# Fitting a nanobody to a bacterial glutaredoxin

A methionine on one helix, with a proline beside it and another a turn away, marks this binding site on a glutaredoxin family protein from Pseudomonadota. The binder is a nanobody (VHH).

Target sequence: MSFSTDAPELTLYLRRWCHLCDDLLEQLRPMIAPLGVEVREIDIDEHPEFEASYGEHIPVLCVGERELCRHRLDPRAVQAYLLESRA

Starting nanobody: QWQLVESGGGLVQAGGSLRLSCTASGFTVSDLWVGWYRQTAGNEREWVAFILDNGRINYADSVEGRFTISRDNAKNTVYLQMNSLKPEDTAVYYCAALYFDLDLGRVHQYWGQGTPVTVSS

Folding the sequences together gives this model.
Amino acid sequence: MSFSTDAPELTLYLRRWCHLCDDLLEQLRPMIAPLGVEVREIDIDEHPEFEASYGEHIPVLCVGERELCRHRLDPRAVQAYLLESRA
Amino acid sequence: QWQLVESGGGLVQAGGSLRLSCTASGFTVSDLWVGWYRQTAGNEREWVAFILDNGRINYADSVEGRFTISRDNAKNTVYLQMNSLKPEDTAVYYCAALYFDLDLGRVHQYWGQGTPVTVSS
């Protein structure tokens, strides 16, 4: 048995029925698709360990533990990360 | 006002080649991320290849080694050279451009009308 080495590069902490979360994803997808970048969606209602860190701040977009933006997409921050990480 | 116009699609035998063109008007192709998506009936559009504004190029795994994207800034045109075509490459190919409106915090997509490609076995 082998584990995938293609773990998603980005993580989006969200809740279901969240309009800001849906909007952030809609804006994010066209930025990441041409680079083959994936985003893991974590529903914090299913993951209580994240409630203290993210519950009042969702949606929160991260690379590992580094926050790129919250509430709304910051295309400047995301673009800068994507281009620098692929330099 | 902003337009993308694709051309070069058609019918080709498996193993053959086609070159798609995408000519832009209203904006400069080297200022944006410009590339190609494709769509088969009943499915969402799938990205194929992109040139970023800094000149870096990315390909989908399914086409890498067979397709080549290029940009001719003098003609404001992006090309997709498709070699070693397979029946599964059959799709409508769309040129797309991404504009990042950093003041408004929005990402805008612009699409051409599409050019059909059919690869027969």

Residues are numbered sequentially along each chain, not by an antibody scheme. All structures and shifts in binding here come from computation, not experiment. Each design changes the current lead, the best nanobody so far.

## 1. L102→E

CDR3 residue L102 rests against target P75 and R76. What does L102→E do?

Prediction: Modelled affinity decreases, so leucine stays. Glutamate forms a salt bridge with target R76 but loses P75, suggesting that the charge pair cannot replace nonpolar contact with the proline.

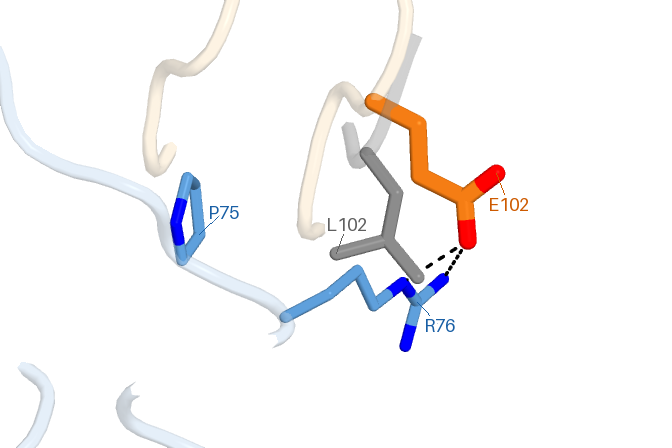
L102→E is shown with the old side chain gray, the new one orange, and target P75 and R76 blue. Only one of the repeated predictions is pictured each time, with dashes for its possible hydrogen bonds; the description keeps to bonds found in a majority of the models.

## 2. F50→L + R106→K

F50 in CDR2 contacts target P34, while R106 in CDR3 forms a salt bridge with target D23 and a hydrogen bond with Q27. How does F50→L + R106→K fare?

Prediction: The pair is predicted to be deleterious and is dropped. No reliable model of the complex emerges, and neither change can be blamed separately.

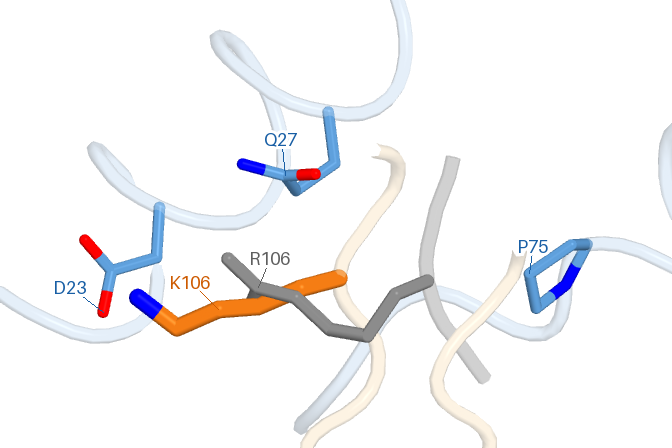
R106→K is shown with target D23, Q27 and P75.

## 3. L102→Y

What happens when L102→Y replaces the leucine lying against target P75 and R76?

Prediction: Computed affinity increases, and this design becomes the current lead. Tyrosine keeps both contacts and adds a hydrogen bond to target Q79. Its ring probably does leucine's job while its hydroxyl reaches a polar partner.

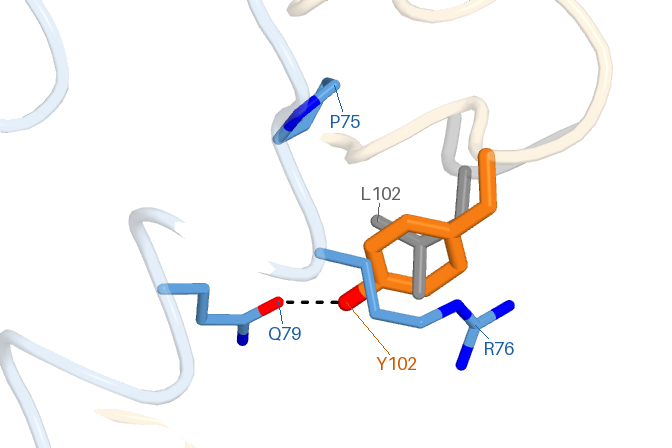
L102→Y appears beside target P75, R76 and Q79.

## 4. R106→Y

Binder R106 now pairs with target D23, leans on Q27 and lies near the similarly charged R72. What follows from R106→Y?

Prediction: Expected affinity decreases, so arginine remains. Tyrosine only grazes target Q27 and P75, which in this design seems too little to repay the lost salt bridge.

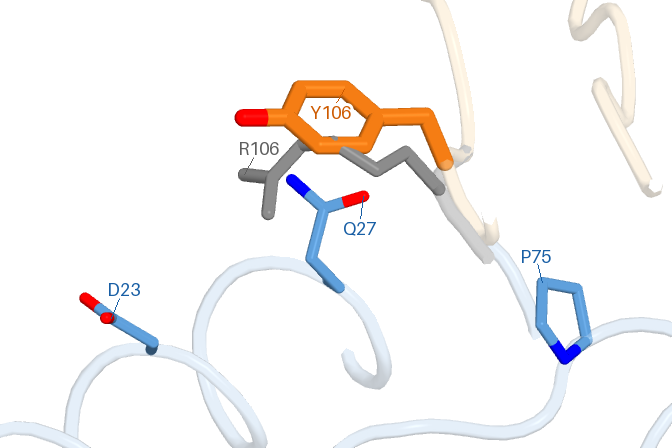
R106→Y is drawn with target D23, Q27 and P75.

## 5. F100→Q

The ring of F100 in CDR3 lies against target M31 and Q79. What is the effect of F100→Q?

Prediction: Modelled affinity decreases sharply, and the change is discarded. Glutamine merely brushes target M31, P75 and Q79, and binder W33 and V107 also lose contacts. A flexible amide is probably a poor cover for the methionine.

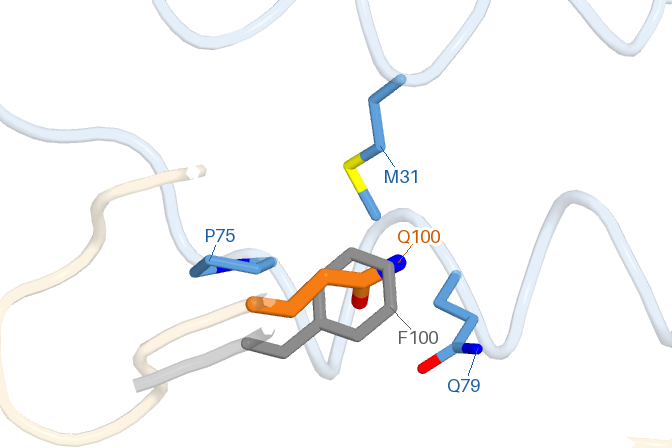
F100→Q is shown among target M31, P75 and Q79.

## 6. F100→H

How does F100→H, which puts a different ring in place of the one touching target M31 and Q79, compare with the current lead?

Prediction: It is predicted to be strongly deleterious, and phenylalanine stays. There is no dependable structure to inspect, but both replacements tried suggest a need for nonpolar bulk.

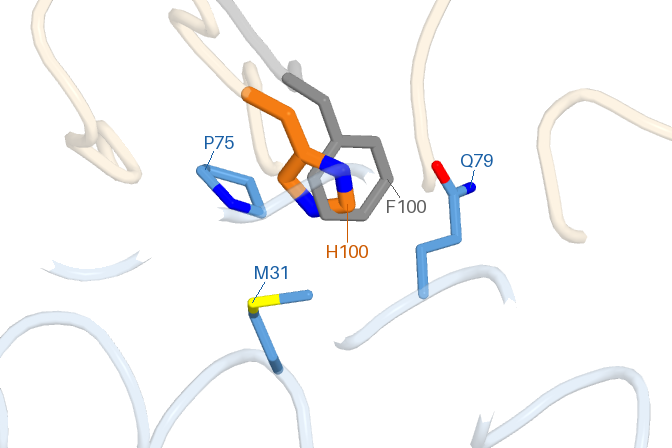
F100→H appears with target M31, P75 and Q79.

## 7. G105→D

G105 in CDR3 makes only glancing contact with target L73 and P75. What does G105→D bring?

Prediction: Computed affinity increases, and aspartate joins Y102 in the current lead. It settles against target P75, while binder V107 reaches target L73. The added packing, or a less flexible loop, may outweigh repulsion from target D74 nearby.

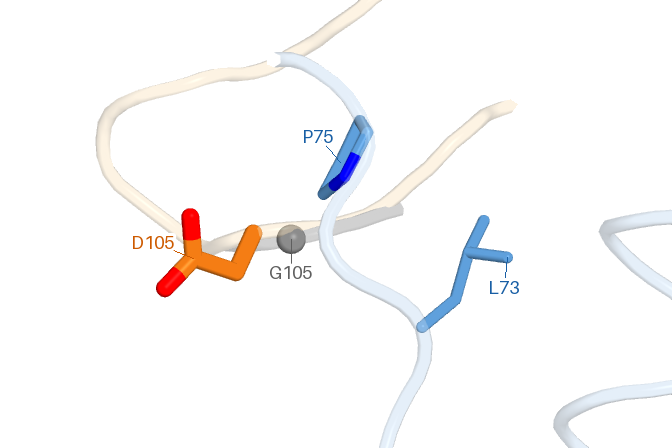
G105→D is drawn beside target L73 and P75.

## 8. D105→W + R106→H

Binder D105 touches target P75 near D74, and binder R106 pairs with target D23. What comes of D105→W + R106→H?

Prediction: The combination is predicted to be neutral, so the current lead stands. Tryptophan lies against target R72 and D74, with a backbone hydrogen bond to R72, and histidine hydrogen-bonds to target Q27. These gains may roughly balance the lost salt bridge and proline contact.

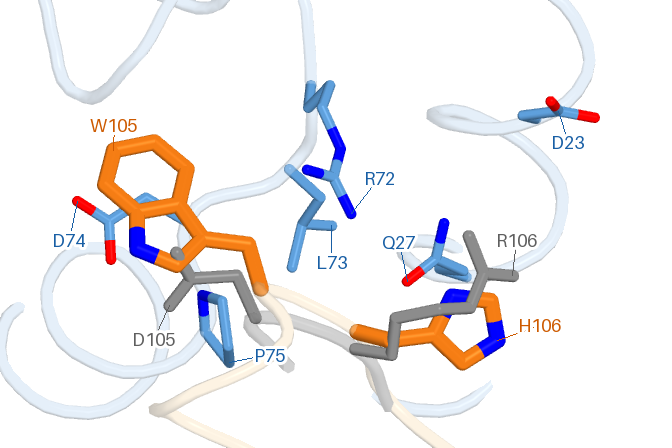
D105→W + R106→H is shown with target D23, Q27 and R72 through P75.

## 9. F50→Y

Binder F50 sits against target P34. What happens when F50→Y adds a hydroxyl?

Prediction: Expected affinity decreases, and phenylalanine is retained. Tyrosine still meets target P34, so the contacts do not explain the loss.

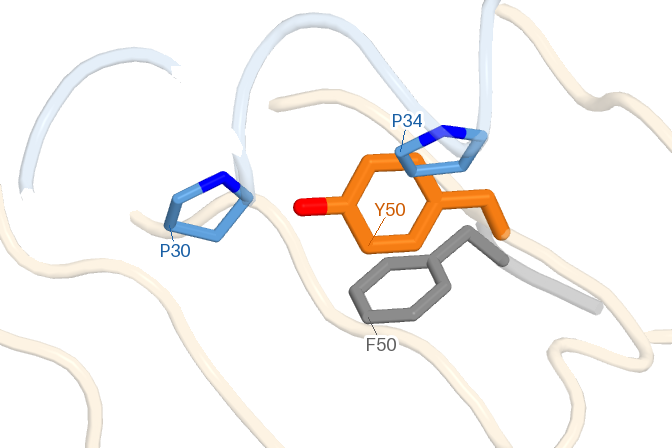
F50→Y appears near target P30 and P34.

## 10. D101→W

D101 in CDR3 only skims target P75. How does D101→W fare?

Prediction: A large decrease in modelled affinity rules it out. Tryptophan finds no lasting contact with the target. The interface offers little explanation, though aspartate may help shape the loop.

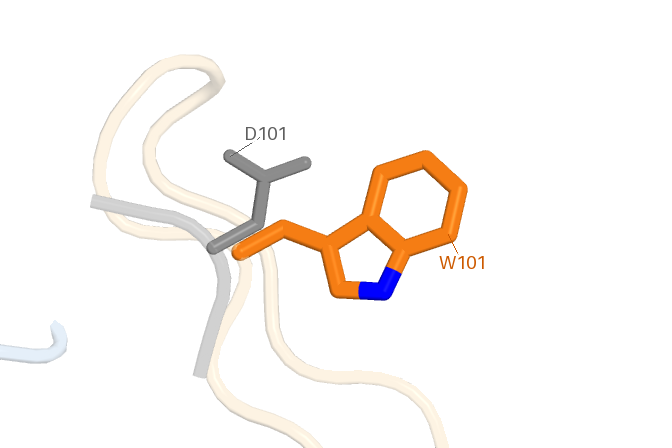
D101→W is shown with no target residue close enough to draw.

## 11. Y102→L

Binder Y102 touches target P75 and R76 and hydrogen-bonds to Q79. What does the reversal Y102→L do with binder D105 present?

Prediction: The reversal is predicted to be deleterious, so tyrosine stays. Leucine holds only target R76, supporting the idea that reaching P75 and Q79 matters.

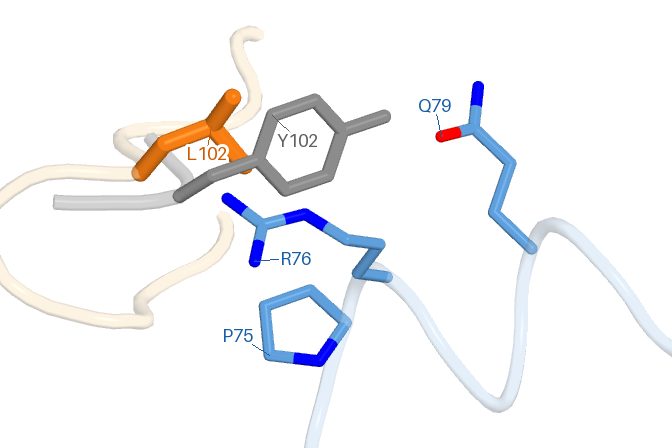
Y102→L is drawn with target P75, R76 and Q79.

## 12. R106→N

What if R106→N removes the charge that pairs with target D23 and sits near R72?

Prediction: Computed affinity decreases, and the change is dropped. Asparagine hydrogen-bonds to target Q27, but the salt bridge disappears and binder L52 leaves target L35. The new bond apparently falls short of covering those losses.

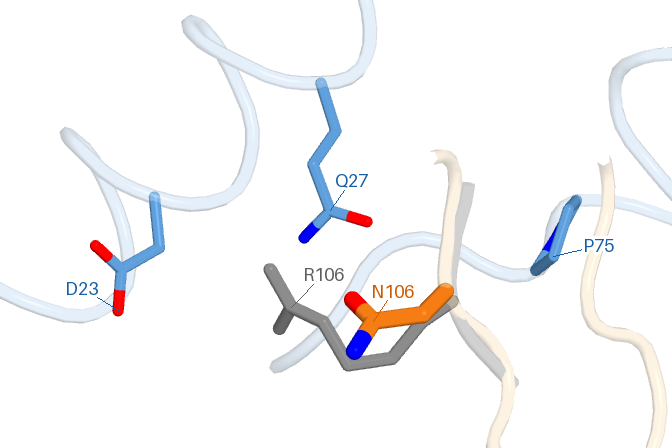
R106→N appears with target D23, Q27 and P75.

## 13. W33→T

W33 in CDR1 spans target M31, L35, Q79, L82 and L83. What results from W33→T?

Prediction: Modelled affinity decreases, so tryptophan remains. Threonine makes no persistent target contact, and binder Y102 loses its hydrogen bond to target Q79. The side chain is probably too short for this broad, mostly hydrophobic patch.

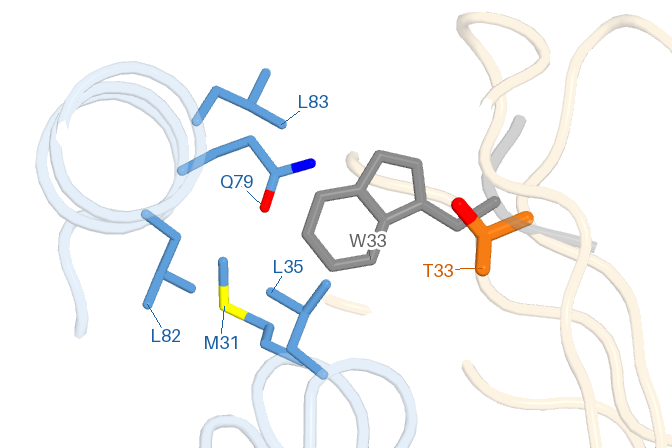
W33→T is shown with target M31, L35, Q79, L82 and L83.

## 14. F50→Y + D105→V

Binder F50 and D105 rest on target P34 and P75, respectively. How does F50→Y + D105→V perform?

Prediction: Together they are predicted to be strongly deleterious, and neither is kept. Both proline contacts survive and tyrosine reaches target L35, but binder L52 loses L35 and binder V107 loses target M31. Since F50→Y alone costs less, valine probably adds to the damage.

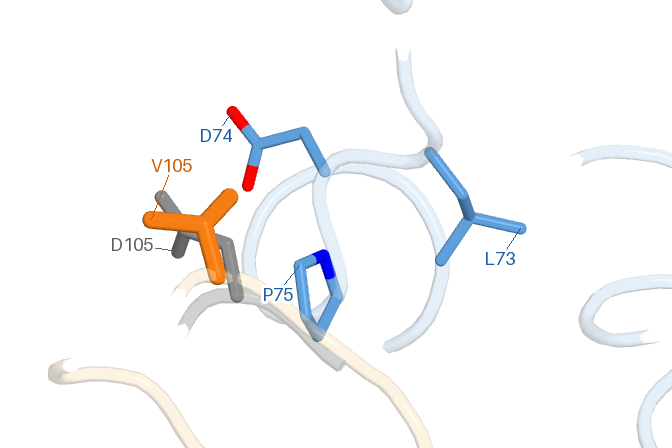
D105→V is drawn beside target L73, D74 and P75.

## 15. W33→F + D105→V

Binder W33 covers the patch around target M31 and L83, while binder D105 meets target P75. What does W33→F + D105→V do?

Prediction: Expected affinity decreases steeply, leaving the current lead in place. The modelled complex is too uncertain to interpret. A smaller ring, the valine or both could be responsible.

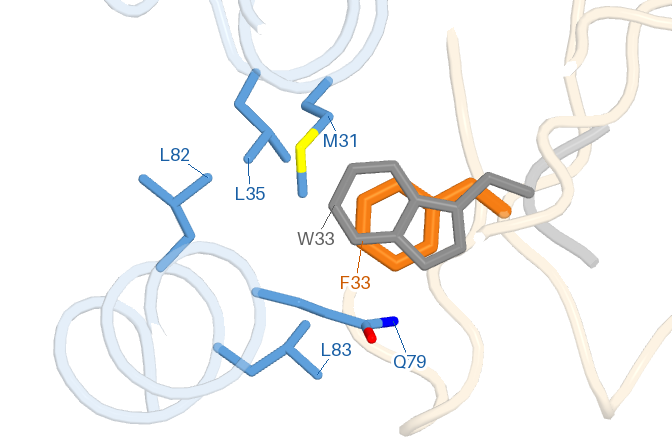
W33→F appears among target M31, L35, Q79, L82 and L83.

## 16. R56→Y + R106→Y

R56 in CDR2 lies along target R86 and hydrogen-bonds to its backbone, while binder R106 pairs with target D23 near R72. What follows from R56→Y + R106→Y?

Prediction: The pair is predicted to be beneficial, and both changes enter the current lead. Y56 contacts target L35 and R86, Y106 rests on target Q27, and binder N58 gains a hydrogen bond to the backbone of target P34. Aromatic packing and less positive charge near the target's arginines may help. R106→Y alone is unfavorable in design 4, but that design also lacks binder D105, so the credit cannot be divided.

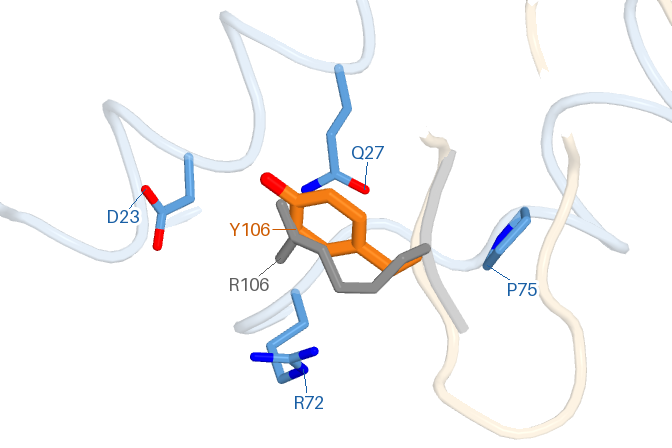
R106→Y is shown with target D23, Q27, R72 and P75.

## 17. N58→V

N58 in CDR2 now hydrogen-bonds to the backbone of target P34. What is the effect of N58→V?

Prediction: Computed affinity increases, and valine is carried forward. It nestles against target P34, and although binder Y56 loses target L35, the backbones of binder L104 and D105 gain hydrogen bonds to target R72. Nonpolar contact may suit the proline better, and the distant bonds may also contribute.

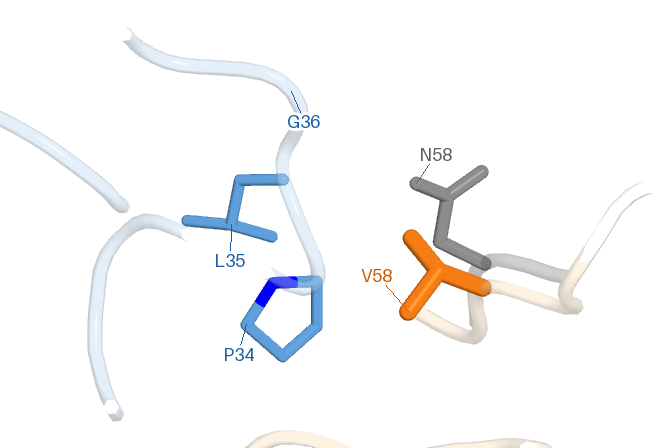
N58→V is drawn near target P34, L35 and G36.

## 18. D105→Y

Binder D105 touches target P75, sits near D74 and bonds through its backbone to R72. How does D105→Y fare?

Prediction: Modelled affinity is essentially unchanged, so aspartate stays. Tyrosine lies against target R72 and D74, but binder positions 104 and 105 lose their backbone bonds to R72. New packing and relief of repulsion may just offset the lost contacts.

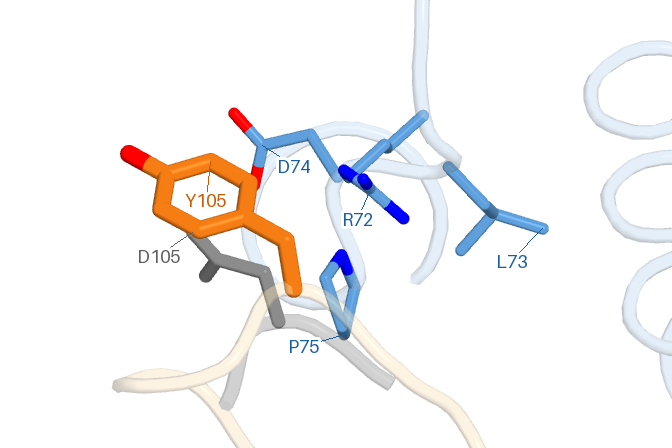
D105→Y appears with target R72, L73, D74 and P75.

## What does this target want from a binder?

Design 17 is the best overall. It carries R56→Y + N58→V + L102→Y + G105→D + R106→Y, and its predicted affinity is far above that of the start.

Final nanobody: QWQLVESGGGLVQAGGSLRLSCTASGFTVSDLWVGWYRQTAGNEREWVAFILDNGYIVYADSVEGRFTISRDNAKNTVYLQMNSLKPEDTAVYYCAALYFDYDLDYVHQYWGQGTPVTVSS

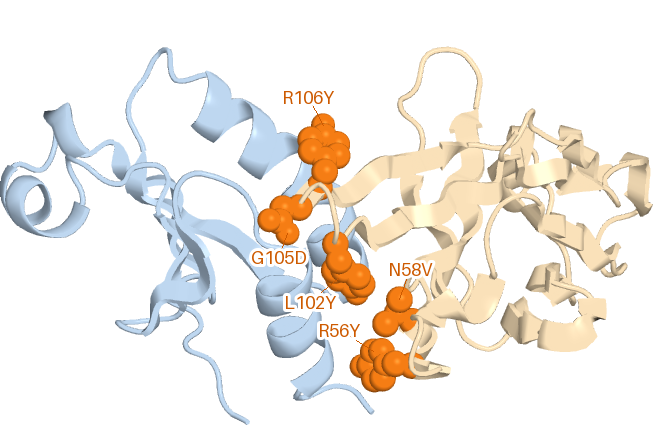
The final complex is shown with the target pale blue, the binder pale orange and the changed side chains as orange spheres.

The predictions favor large hydrophobic rings over target M31 and its neighbors, supplied by binder W33 and F100. At target P34 they favor the nonpolar binder residues F50 and V58. Binder position 102 does best with tyrosine, which combines packing against target P75 and R76 with a hydrogen bond to Q79.

At binder position 105, aspartate is preferred to glycine and tyrosine does about as well, so negative charge appears unnecessary. Binder position 106 depends on context: the single changes that remove its salt bridge to target D23 lower predicted affinity, yet tyrosines at 56 and 106 together raise it.

In the binder, the predictions argue against shrinking W33, making position 100 polar, adding a hydroxyl to F50, or placing tryptophan at 101 or glutamate at 102. Valine at 105 is also suspect, though it is tested only alongside other changes.